# Side-chain swaps in a minibinder for MraZ

The target is the transcriptional regulator MraZ from Bacteroidota.

Target sequence: MANIYGEYKVSMDAKGRLLVPADFCKQLPETERTRFHVKITKVGSLTLYTETQWAQAEASLARLNPLKAKAMEFKRQFLDGYRTLEVDSANRILIPKNLQDAAGLNKDIVFWAMGDQVEIWDAARKEAYMQSLSEDIELTDDLFS

Starting binder: MSPIERAFDEMNGVDPKSVKKGIKILRQFLKDAAEGKVKATEYEVSFAQVYTHTLIEFYEFLLAQ

The two are predicted to dock like this:
């Protein structure tokens, strides 16, 4: 998954099925093409993980002290909307209805690969998010100083 | 101790300062690996990337408390 970039547009049908973009998928090792893990983000998209990336996320969560109330509360938030999505023989995934609603997914979908992560967005929502982002840039500078 | 292990050690605290230190350690490692200043496998780079994103979510969660 590391160093995959680009926006890959697809259409979702009324049932929530969409093709995994072929140009995205062929950049993955073959062992990473059959199942994906998704969860809800705070900004109204879904994060997409491969099998290896999800194992790394689980290892990261396992290092949080489970006896600390804040670590448990975070784990619940982190796993909000978590689902495994199997790729079928037609290279489609089915997005469950609750995730369609949470991310506002409606027909025009974008897989947005940013090198170190991949998100699934409703196309219109992504446009609105990008327009708002310039207003919030200073809120993230704290992590870069 | 590896940068990933050092970030784990900082994370034993559940306070924003400790988590922010862990994030900084991982970001420096990723920068150094990208510039060829340290040797890193693809797995180590991927793990550091995933861990960084997990810690950023944790940091934001802690600040919202």
């Amino acid at each position: 998954m590391a160093n995959i970039y680009g926006e890959y547009k697809v259409s979702m049908d009324a049932k929530g099925r969409l093709l995994v973009p072929a140009d995205f998928c062929k950049q993955l090792p073959e062992t990473e093409r059959t199942r994906f893990h998704v969860k809800i983000t705070k900004v109204g998209s879904l994060t997409l993980y491969t099998e290896t990336q999800w194992a790394q996320a689980e290892a990261s969560l396992a290092r949080l002290n489970p006896l600390k109330a804040k670590a448990m509360e975070f784990k619940r938030q982190f796993l909000d909307g978590y689902r495994t999505l199997e790729v079928d023989s037609a290279n489609r995934i089915l997005i469950p209805k609750n995730l369609q609603d949470a991310a506002g997914l409606n027909k025009d979908i974008v897989f947005w690969a940013m090198g170190d992560q991949v998100e699934i967005w409703d196309a219109a929502r992504k446009e609105a998010y990008m327009q708002s982002l310039s207003e919030d840039i200073e809120l993230t500078d704290d992590l870069f100083s | 101790m590896s940068p990933i292990e050092r970030a784990f050690d900082e994370m034993n605290g559940v306070d924003p300062k400790s988590v922010k230190k862990g994030i900084k350690i991982l970001r420096q490692f990723l920068k150094d690996a990208a510039e060829g200043k340290v040797k890193a496998t693809e797995y180590e780079v991927s793990f550091a990337q995933v861990y960084t994103h997990t810690l950023i979510e944790f940091y934001e969660f802690l600040l919202a408390q």

All structures and outcomes here were computed by a prediction model rather than measured, and real binding may differ.

## Val50Leu and Gln65Leu

Val50, in the binder's third helix, sat against the target's Gln53, Gln56 and Ala57, while the terminal Gln65 grazed its Lys70 and Glu73. Swapping both for leucine was strongly disfavored by the calculation. Leu50 reached the target's Tyr49 instead of Gln53, and Leu65 leaned on Lys70. The longer side chain at 50 may have crowded a snug site, though either swap could be responsible. The starting design stayed.

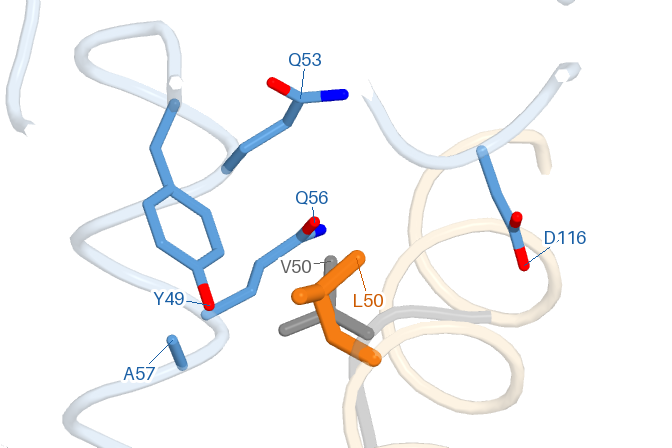
Val50Leu near the target's Tyr49, Gln53, Gln56 and Ala57, with the old side chain gray, the new one orange and target residues blue. Only one of the repeated predictions is pictured each time, with dashes for its possible hydrogen bonds; the description keeps to bonds found in a majority of the models.

## Gly13Glu and Lys20Arg

Gly13, in the first helix, had no lasting target contact, and Lys20, in the second, formed a salt bridge with the target's Asp142. Predicted binding was essentially unchanged. Neither new residue held on to the target, suggesting that the bridge was dispensable. Neither swap was kept.

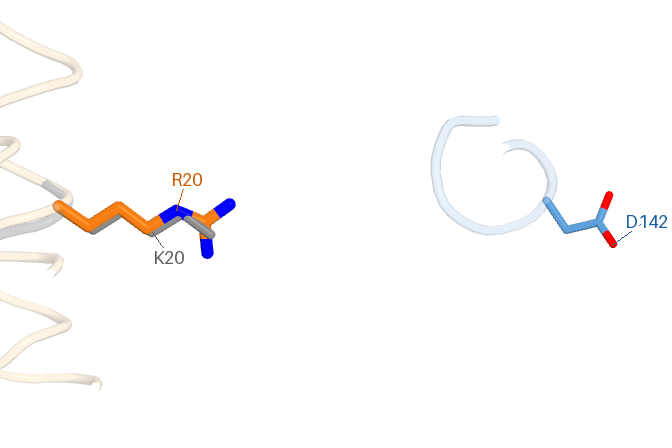
Lys20Arg with the target's Asp142.

## Ser46Asn

Ser46, in the third helix, hydrogen-bonded to the target's Gln56. With asparagine there, the modelled interaction got much weaker, and the mutant was dropped. Asn46 only brushed the target's Met1, Ala2 and Gln56, and the binder's His53 lost its hydrogen bond to the target's Gln117. An amide probably fitted this spot less well than a compact hydroxyl.

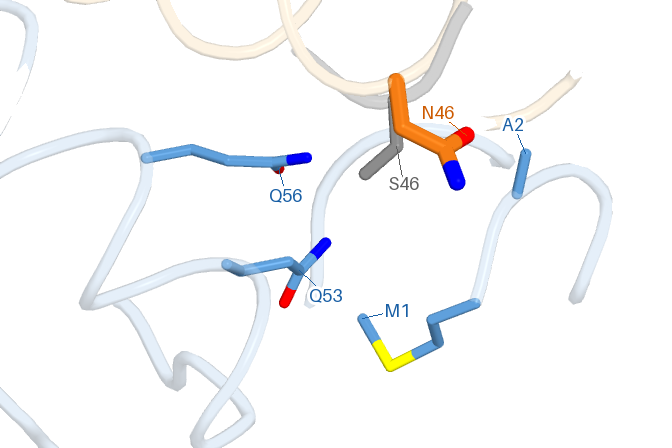
Ser46Asn among the target's Met1, Ala2, Gln53 and Gln56.

## Tyr43Phe and Tyr59Phe

These swaps each removed a hydroxyl from the third helix. Tyr43 had rested on the target's Thr52 and Gln56, and Tyr59 had touched its Leu143 and hydrogen-bonded to Asp142. The pair was expected to reduce affinity sharply and was discarded. Phe43 hardly reached Gln56, while Phe59 met the target's Leu139 instead of its old partners. Losing the polar link to Asp142 may have mattered, but the swaps were not separated.

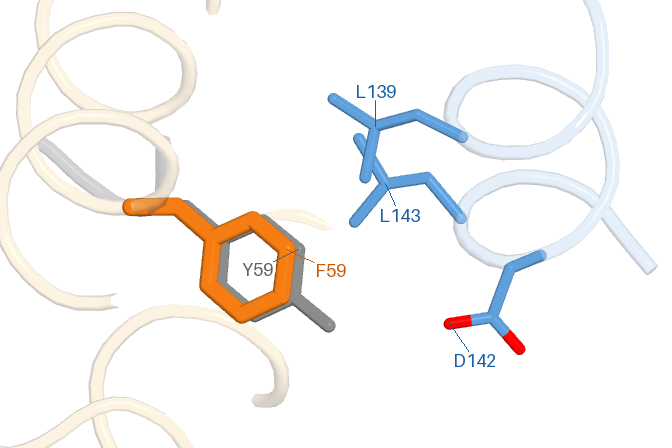
Tyr59Phe beside the target's Leu139, Asp142 and Leu143.

## Ser46Val and Phe61Tyr

This mutant replaced Ser46, the partner of the target's Gln56, and added a hydroxyl to Phe61, which lay against the target's Lys70, Glu73, Phe74 and Gln77. It was far inferior by the score. The model could not place the binder reliably, so no contacts could explain the result. The starting design remained the best so far.

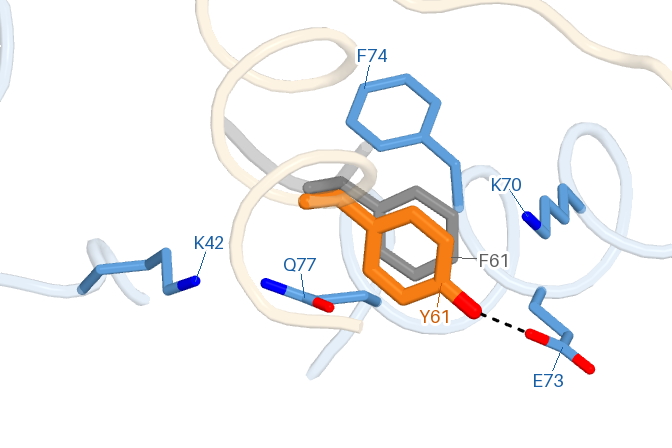
Phe61Tyr with the target's Lys70, Glu73, Phe74 and Gln77.

## Thr54Ile and Glu57Phe

Both third-helix residues touched the target's Phe74 and Phe78. Thr54 also met its Ser60, and Glu57 formed a salt bridge with its Lys39. Predicted binding was improved, making this the best design so far.

Ile54 and Phe57 kept both aromatic contacts, and Ile54 reached the target's Ala57, but the bridge was gone. Elsewhere, the binder's Asn12 gained hydrogen bonds to the target backbone at Arg63 and Asn65, while its Arg27 let go of Leu143. More nonpolar surface against the rings plausibly helped, though neither swap could be credited alone.

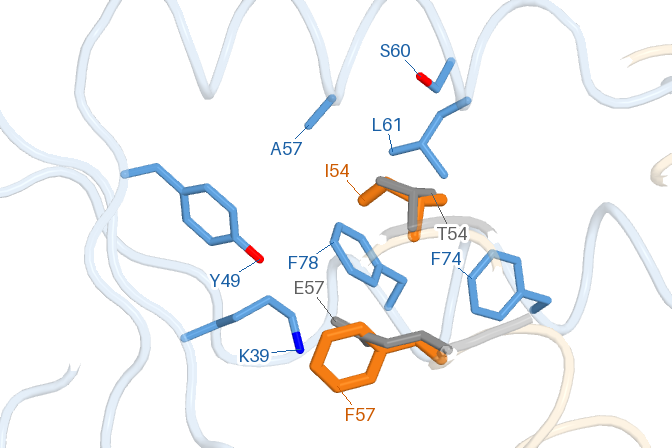
Thr54Ile and Glu57Phe near the target's Lys39, Ala57, Phe74 and Phe78.

## Tyr51Leu

Tyr51, in the third helix, pressed against the target's Ser60. Leucine was favored by the calculation and was carried forward. It made only slight contact with Ser60, while the backbone of the binder's Tyr43 gained a hydrogen bond to the target's Gln56. Removing a bulky ring may have let the helix settle more comfortably.

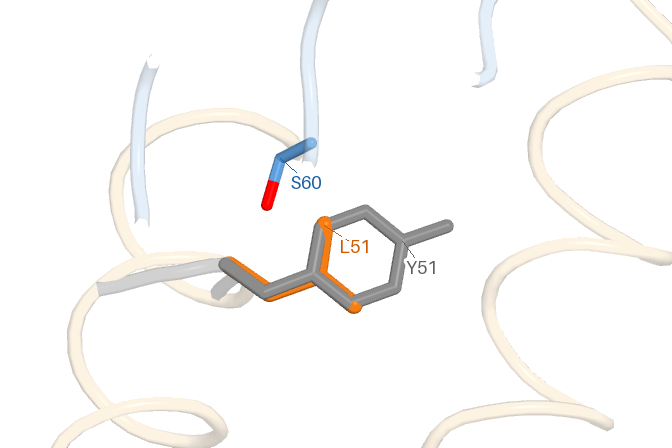
Tyr51Leu next to the target's Ser60.

## Met1Gln and Ser46Thr

The binder's Met1 had no regular partner, and Ser46 still hydrogen-bonded to the target's Gln56. The modelled interaction stayed about as strong, and neither swap was adopted. Gln1 remained free, while Thr46 rested on Gln56 without the hydrogen bond. That particular bond thus seemed optional, although a small hydroxyl-bearing residue still appeared to suit the site.

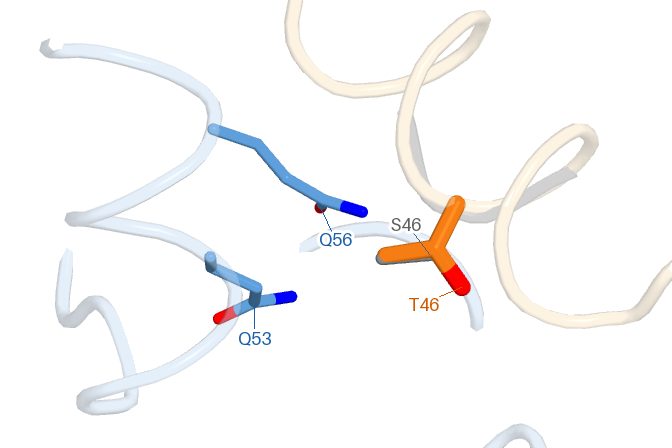
Ser46Thr by the target's Gln53 and Gln56.

## Arg27Gln

Arg27, in the second helix, had originally touched the target's Leu143 and Phe144 but by now had no stable contact. Glutamine left predicted binding unchanged and was not kept. It found no partner either, consistent with a position that had left the interface.

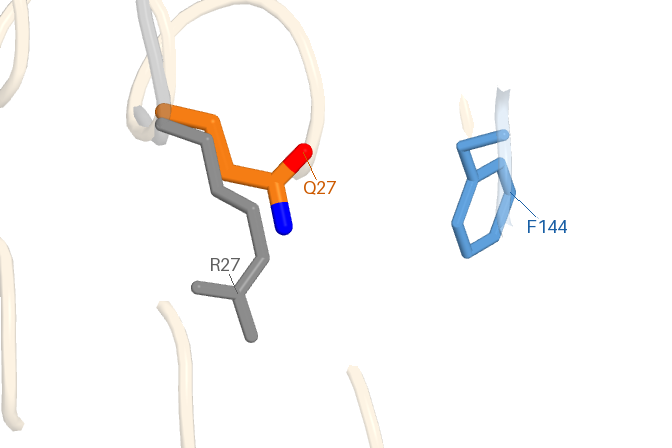
Arg27Gln with the target's Phe144.

## Gly13Lys and Phe57Glu

Gly13 still had no target partner, and Phe57, here returned to its original glutamate, lay against the target's Phe74 and Phe78. The mutant was expected to enhance affinity and became the best design so far.

Glu57 restored the salt bridge to the target's Lys39 while touching both rings. Its carbon stem could apparently serve the aromatic patch as its tip paired with the charge. Lys13 made no steady contact but might have stabilized the first helix relative to glycine, so the credit remained uncertain.

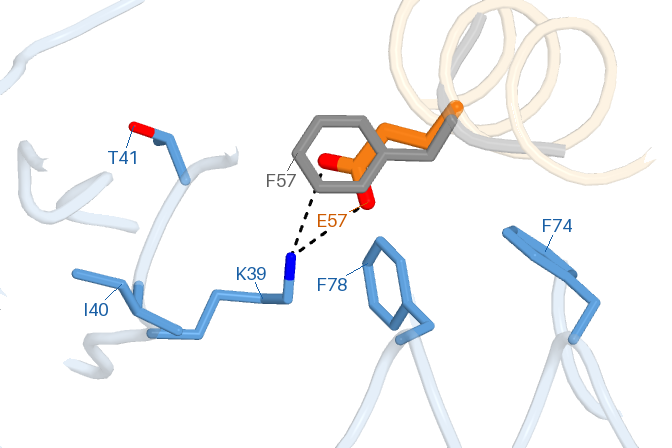
Phe57Glu with the target's Lys39, Phe74 and Phe78.

## Ile54Val

Ile54 nestled against the target's Ala57, Phe74 and Phe78. Shortening it to valine was neutral by the score. Val54 kept the same partners, suggesting that either branched, nonpolar residue could fill the site. Isoleucine stayed.

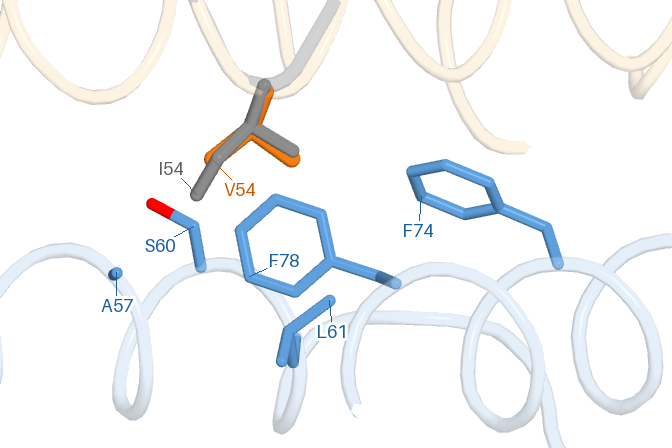
Ile54Val among the target's Ala57, Phe74 and Phe78.

## Glu42Asp and Phe47His

Early in the third helix, Glu42 skimmed the target's Met1, and Phe47 covered its Gln56 and Ala59. The calculation showed no real preference, and the swaps were set aside. Asp42 stayed marginal, while His47 kept Gln56 and exchanged the Ala59 contact for a hydrogen bond to the target's Ser60. A polar ring seemed an even trade on this partly polar surface.

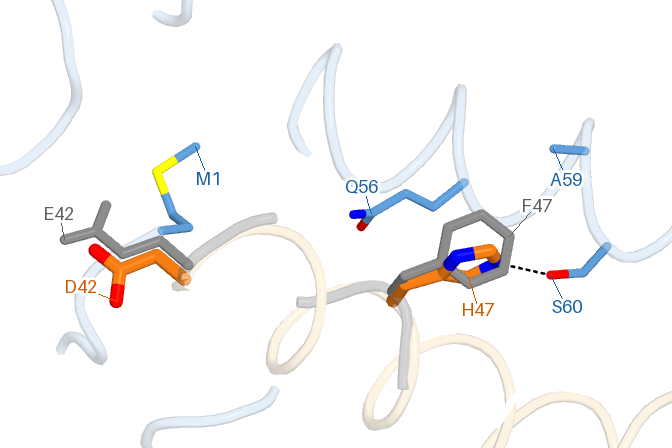
Glu42Asp and Phe47His with the target's Met1, Gln56, Ala59 and Ser60.

## Phe8Met

Phe8, in the first helix, leaned on the target's Ser60 and Arg63. Methionine was expected to leave affinity about the same and was not retained. It touched the same residues, so an aromatic ring appeared unnecessary. The binder's Glu5 lost its salt bridge to Arg63 at no evident cost.

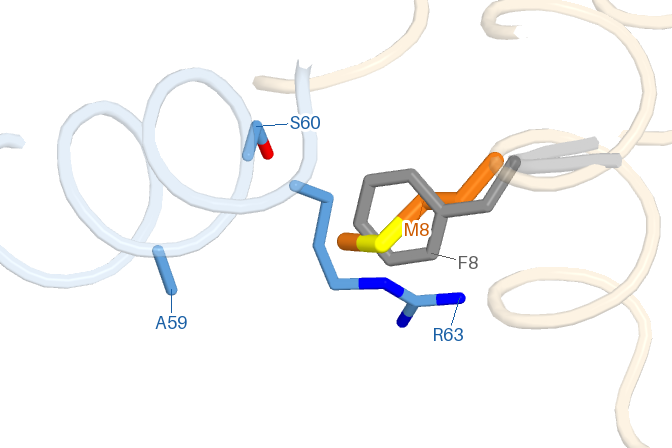
Phe8Met against the target's Ser60 and Arg63.

## Pro3Ala and Met11Arg

In the first helix, Pro3 had no persistent contact, while Met11 lay against the target's Arg63 and Leu64. Predicted binding was reduced, and the mutant was dropped.

Ala3 found no partner. Arg11 still touched Leu64 and hydrogen-bonded to the target's Ser60 and the backbone of Ser60 and Arg63, but the binder's Asn12 lost its bond to the target's Asn65. The new bonds may not have repaid the cost of confining a charge near Arg63, though Ala3 could also have contributed.

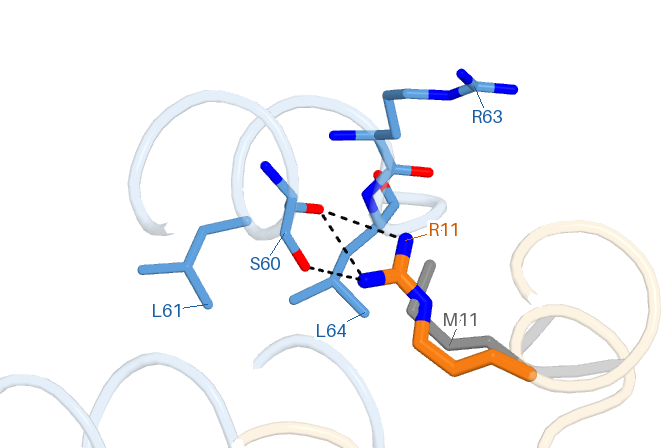
Met11Arg near the target's Ser60, Arg63 and Leu64.

## Met11Gly and Phe61Tyr

This mutant stripped away the side chain of Met11, which touched the target's Arg63 and Leu64, and again put tyrosine at Phe61, beside its Lys70, Glu73, Phe74 and Gln77. The modelled interaction got weaker, so neither swap was kept.

Gly11 lost hold of the target, whereas Tyr61 retained its neighbors and added a hydrogen bond to Glu73. The missing methionine and a more flexible helix offered a likely explanation, but both mutants containing Tyr61 had now fared poorly.

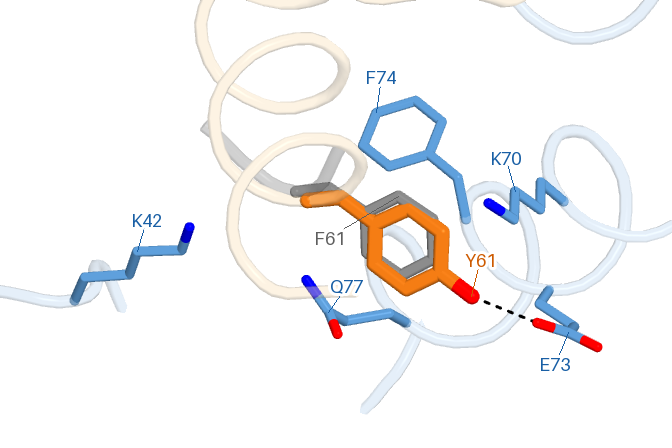
Phe61Tyr alongside the target's Lys70, Glu73, Phe74 and Gln77.

## Glu57Lys and Phe58Tyr

Glu57 paired with the target's Lys39 and touched Phe74 and Phe78, while neighboring Phe58 met its Ala71 and Phe74. The mutant was inferior by the score and was discarded.

Lys57 kept only Phe74, and Tyr58 added contact with the target's Leu64. Facing Lys39 with another positive charge was probably unfavorable, although the new hydroxyl in nonpolar surroundings might also have hurt.

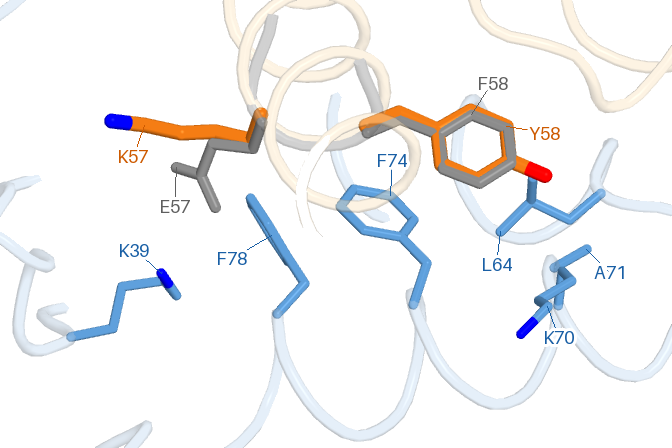
Glu57Lys and Phe58Tyr with the target's Lys39, Leu64, Ala71, Phe74 and Phe78.

## Glu5Gln and Glu60Asp

Glu5, in the first helix, formed a salt bridge with the target's Arg63, and Glu60, in the third, by now only grazed its Lys42. Predicted binding held level, and the best design so far stood. Gln5 hydrogen-bonded to Arg63 and Asp60 remained peripheral, suggesting that position 5 did not need a charge.

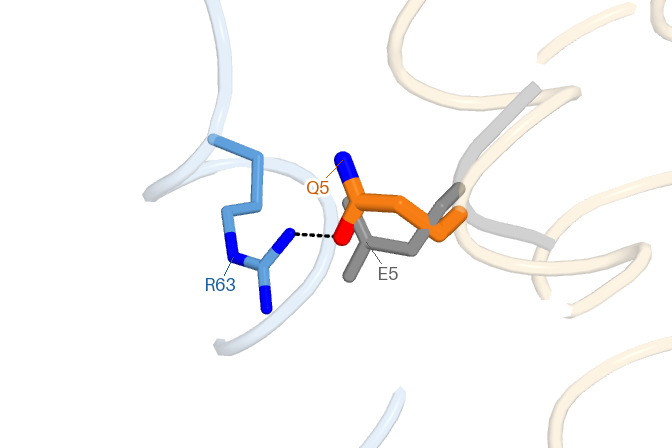
Glu5Gln facing the target's Arg63.

## Glu5Trp and His53Ser

Here Glu5, the partner of the target's Arg63, changed along with third-helix His53, which touched the target's Asp116 and Gln117 and hydrogen-bonded to the former. The mutant was neither favored nor disfavored by the calculation and was not adopted. Trp5 lay against Arg63, while Ser53 scarcely reached Gln117. Either the histidine contacts mattered little, or tryptophan made up for them.

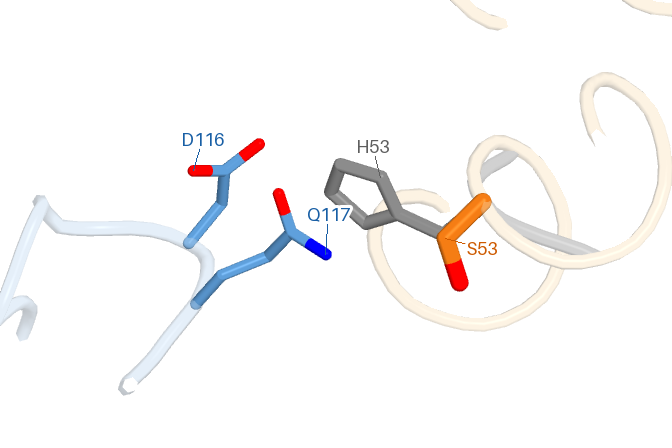
His53Ser by the target's Asp116 and Gln117.

## Tyr43Glu and His53Arg

Tyr43 rested on the target's Gln56 and bonded to it through the backbone, and His53 still engaged its Asp116 and Gln117. The modelled interaction was about as strong as before, so neither swap was kept.

Glu43 made only faint contact with Gln56. Arg53 hydrogen-bonded to the target's Thr47 and the backbone of Leu48, and touched Tyr49 and Gln117. Its longer reach may have offset the lost contacts.

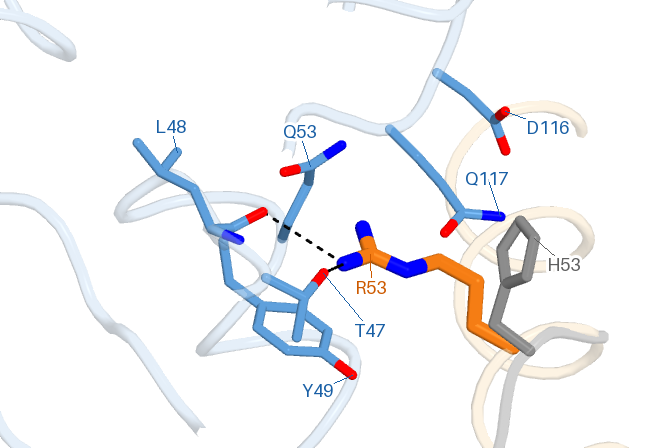
His53Arg among the target's Thr47, Leu48, Tyr49, Asp116 and Gln117.

## The final design

The best design overall carried Gly13Lys, Tyr51Leu and Thr54Ile, with position 57 back at glutamate. It was far superior to the start by the score, and its interface was predicted with confidence.

Final binder: MSPIERAFDEMNKVDPKSVKKGIKILRQFLKDAAEGKVKATEYEVSFAQVLTHILIEFYEFLLAQ

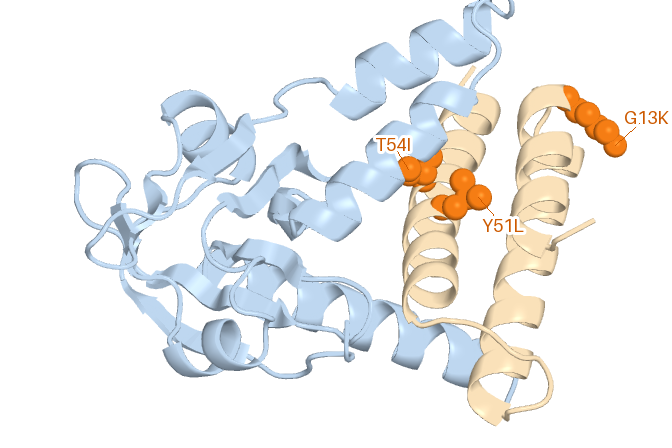
The final complex, with the target pale blue, the binder pale orange and side chains that differ from the start as orange spheres.

## What MraZ wants from a binder

The predictions favored a third helix that covered the target's Phe74 and Phe78. That meant isoleucine or valine at binder position 54, phenylalanine at 58 and 61, and glutamate at 57 to reach the target's Lys39 as well. Along the target helix running from Gln53 to Ser60, modest size seemed best: serine or threonine at binder position 46, valine at 50, and leucine rather than tyrosine at 51.

The binder's first helix supplied a further patch, with Met11 against the target's Arg63 and Leu64, phenylalanine or methionine at 8, and Asn12 bonding to the target backbone. Binder positions 5, 27, 47 and 53 appeared more forgiving.

The clearest swap to avoid was Ser46Asn. The predictions also disfavored mutants with valine at 46, leucine at 50 and 65, phenylalanine at 43 and 59, lysine at 57, tyrosine at 58 or 61, or arginine or glycine at 11, though each of these swaps was tested only alongside another.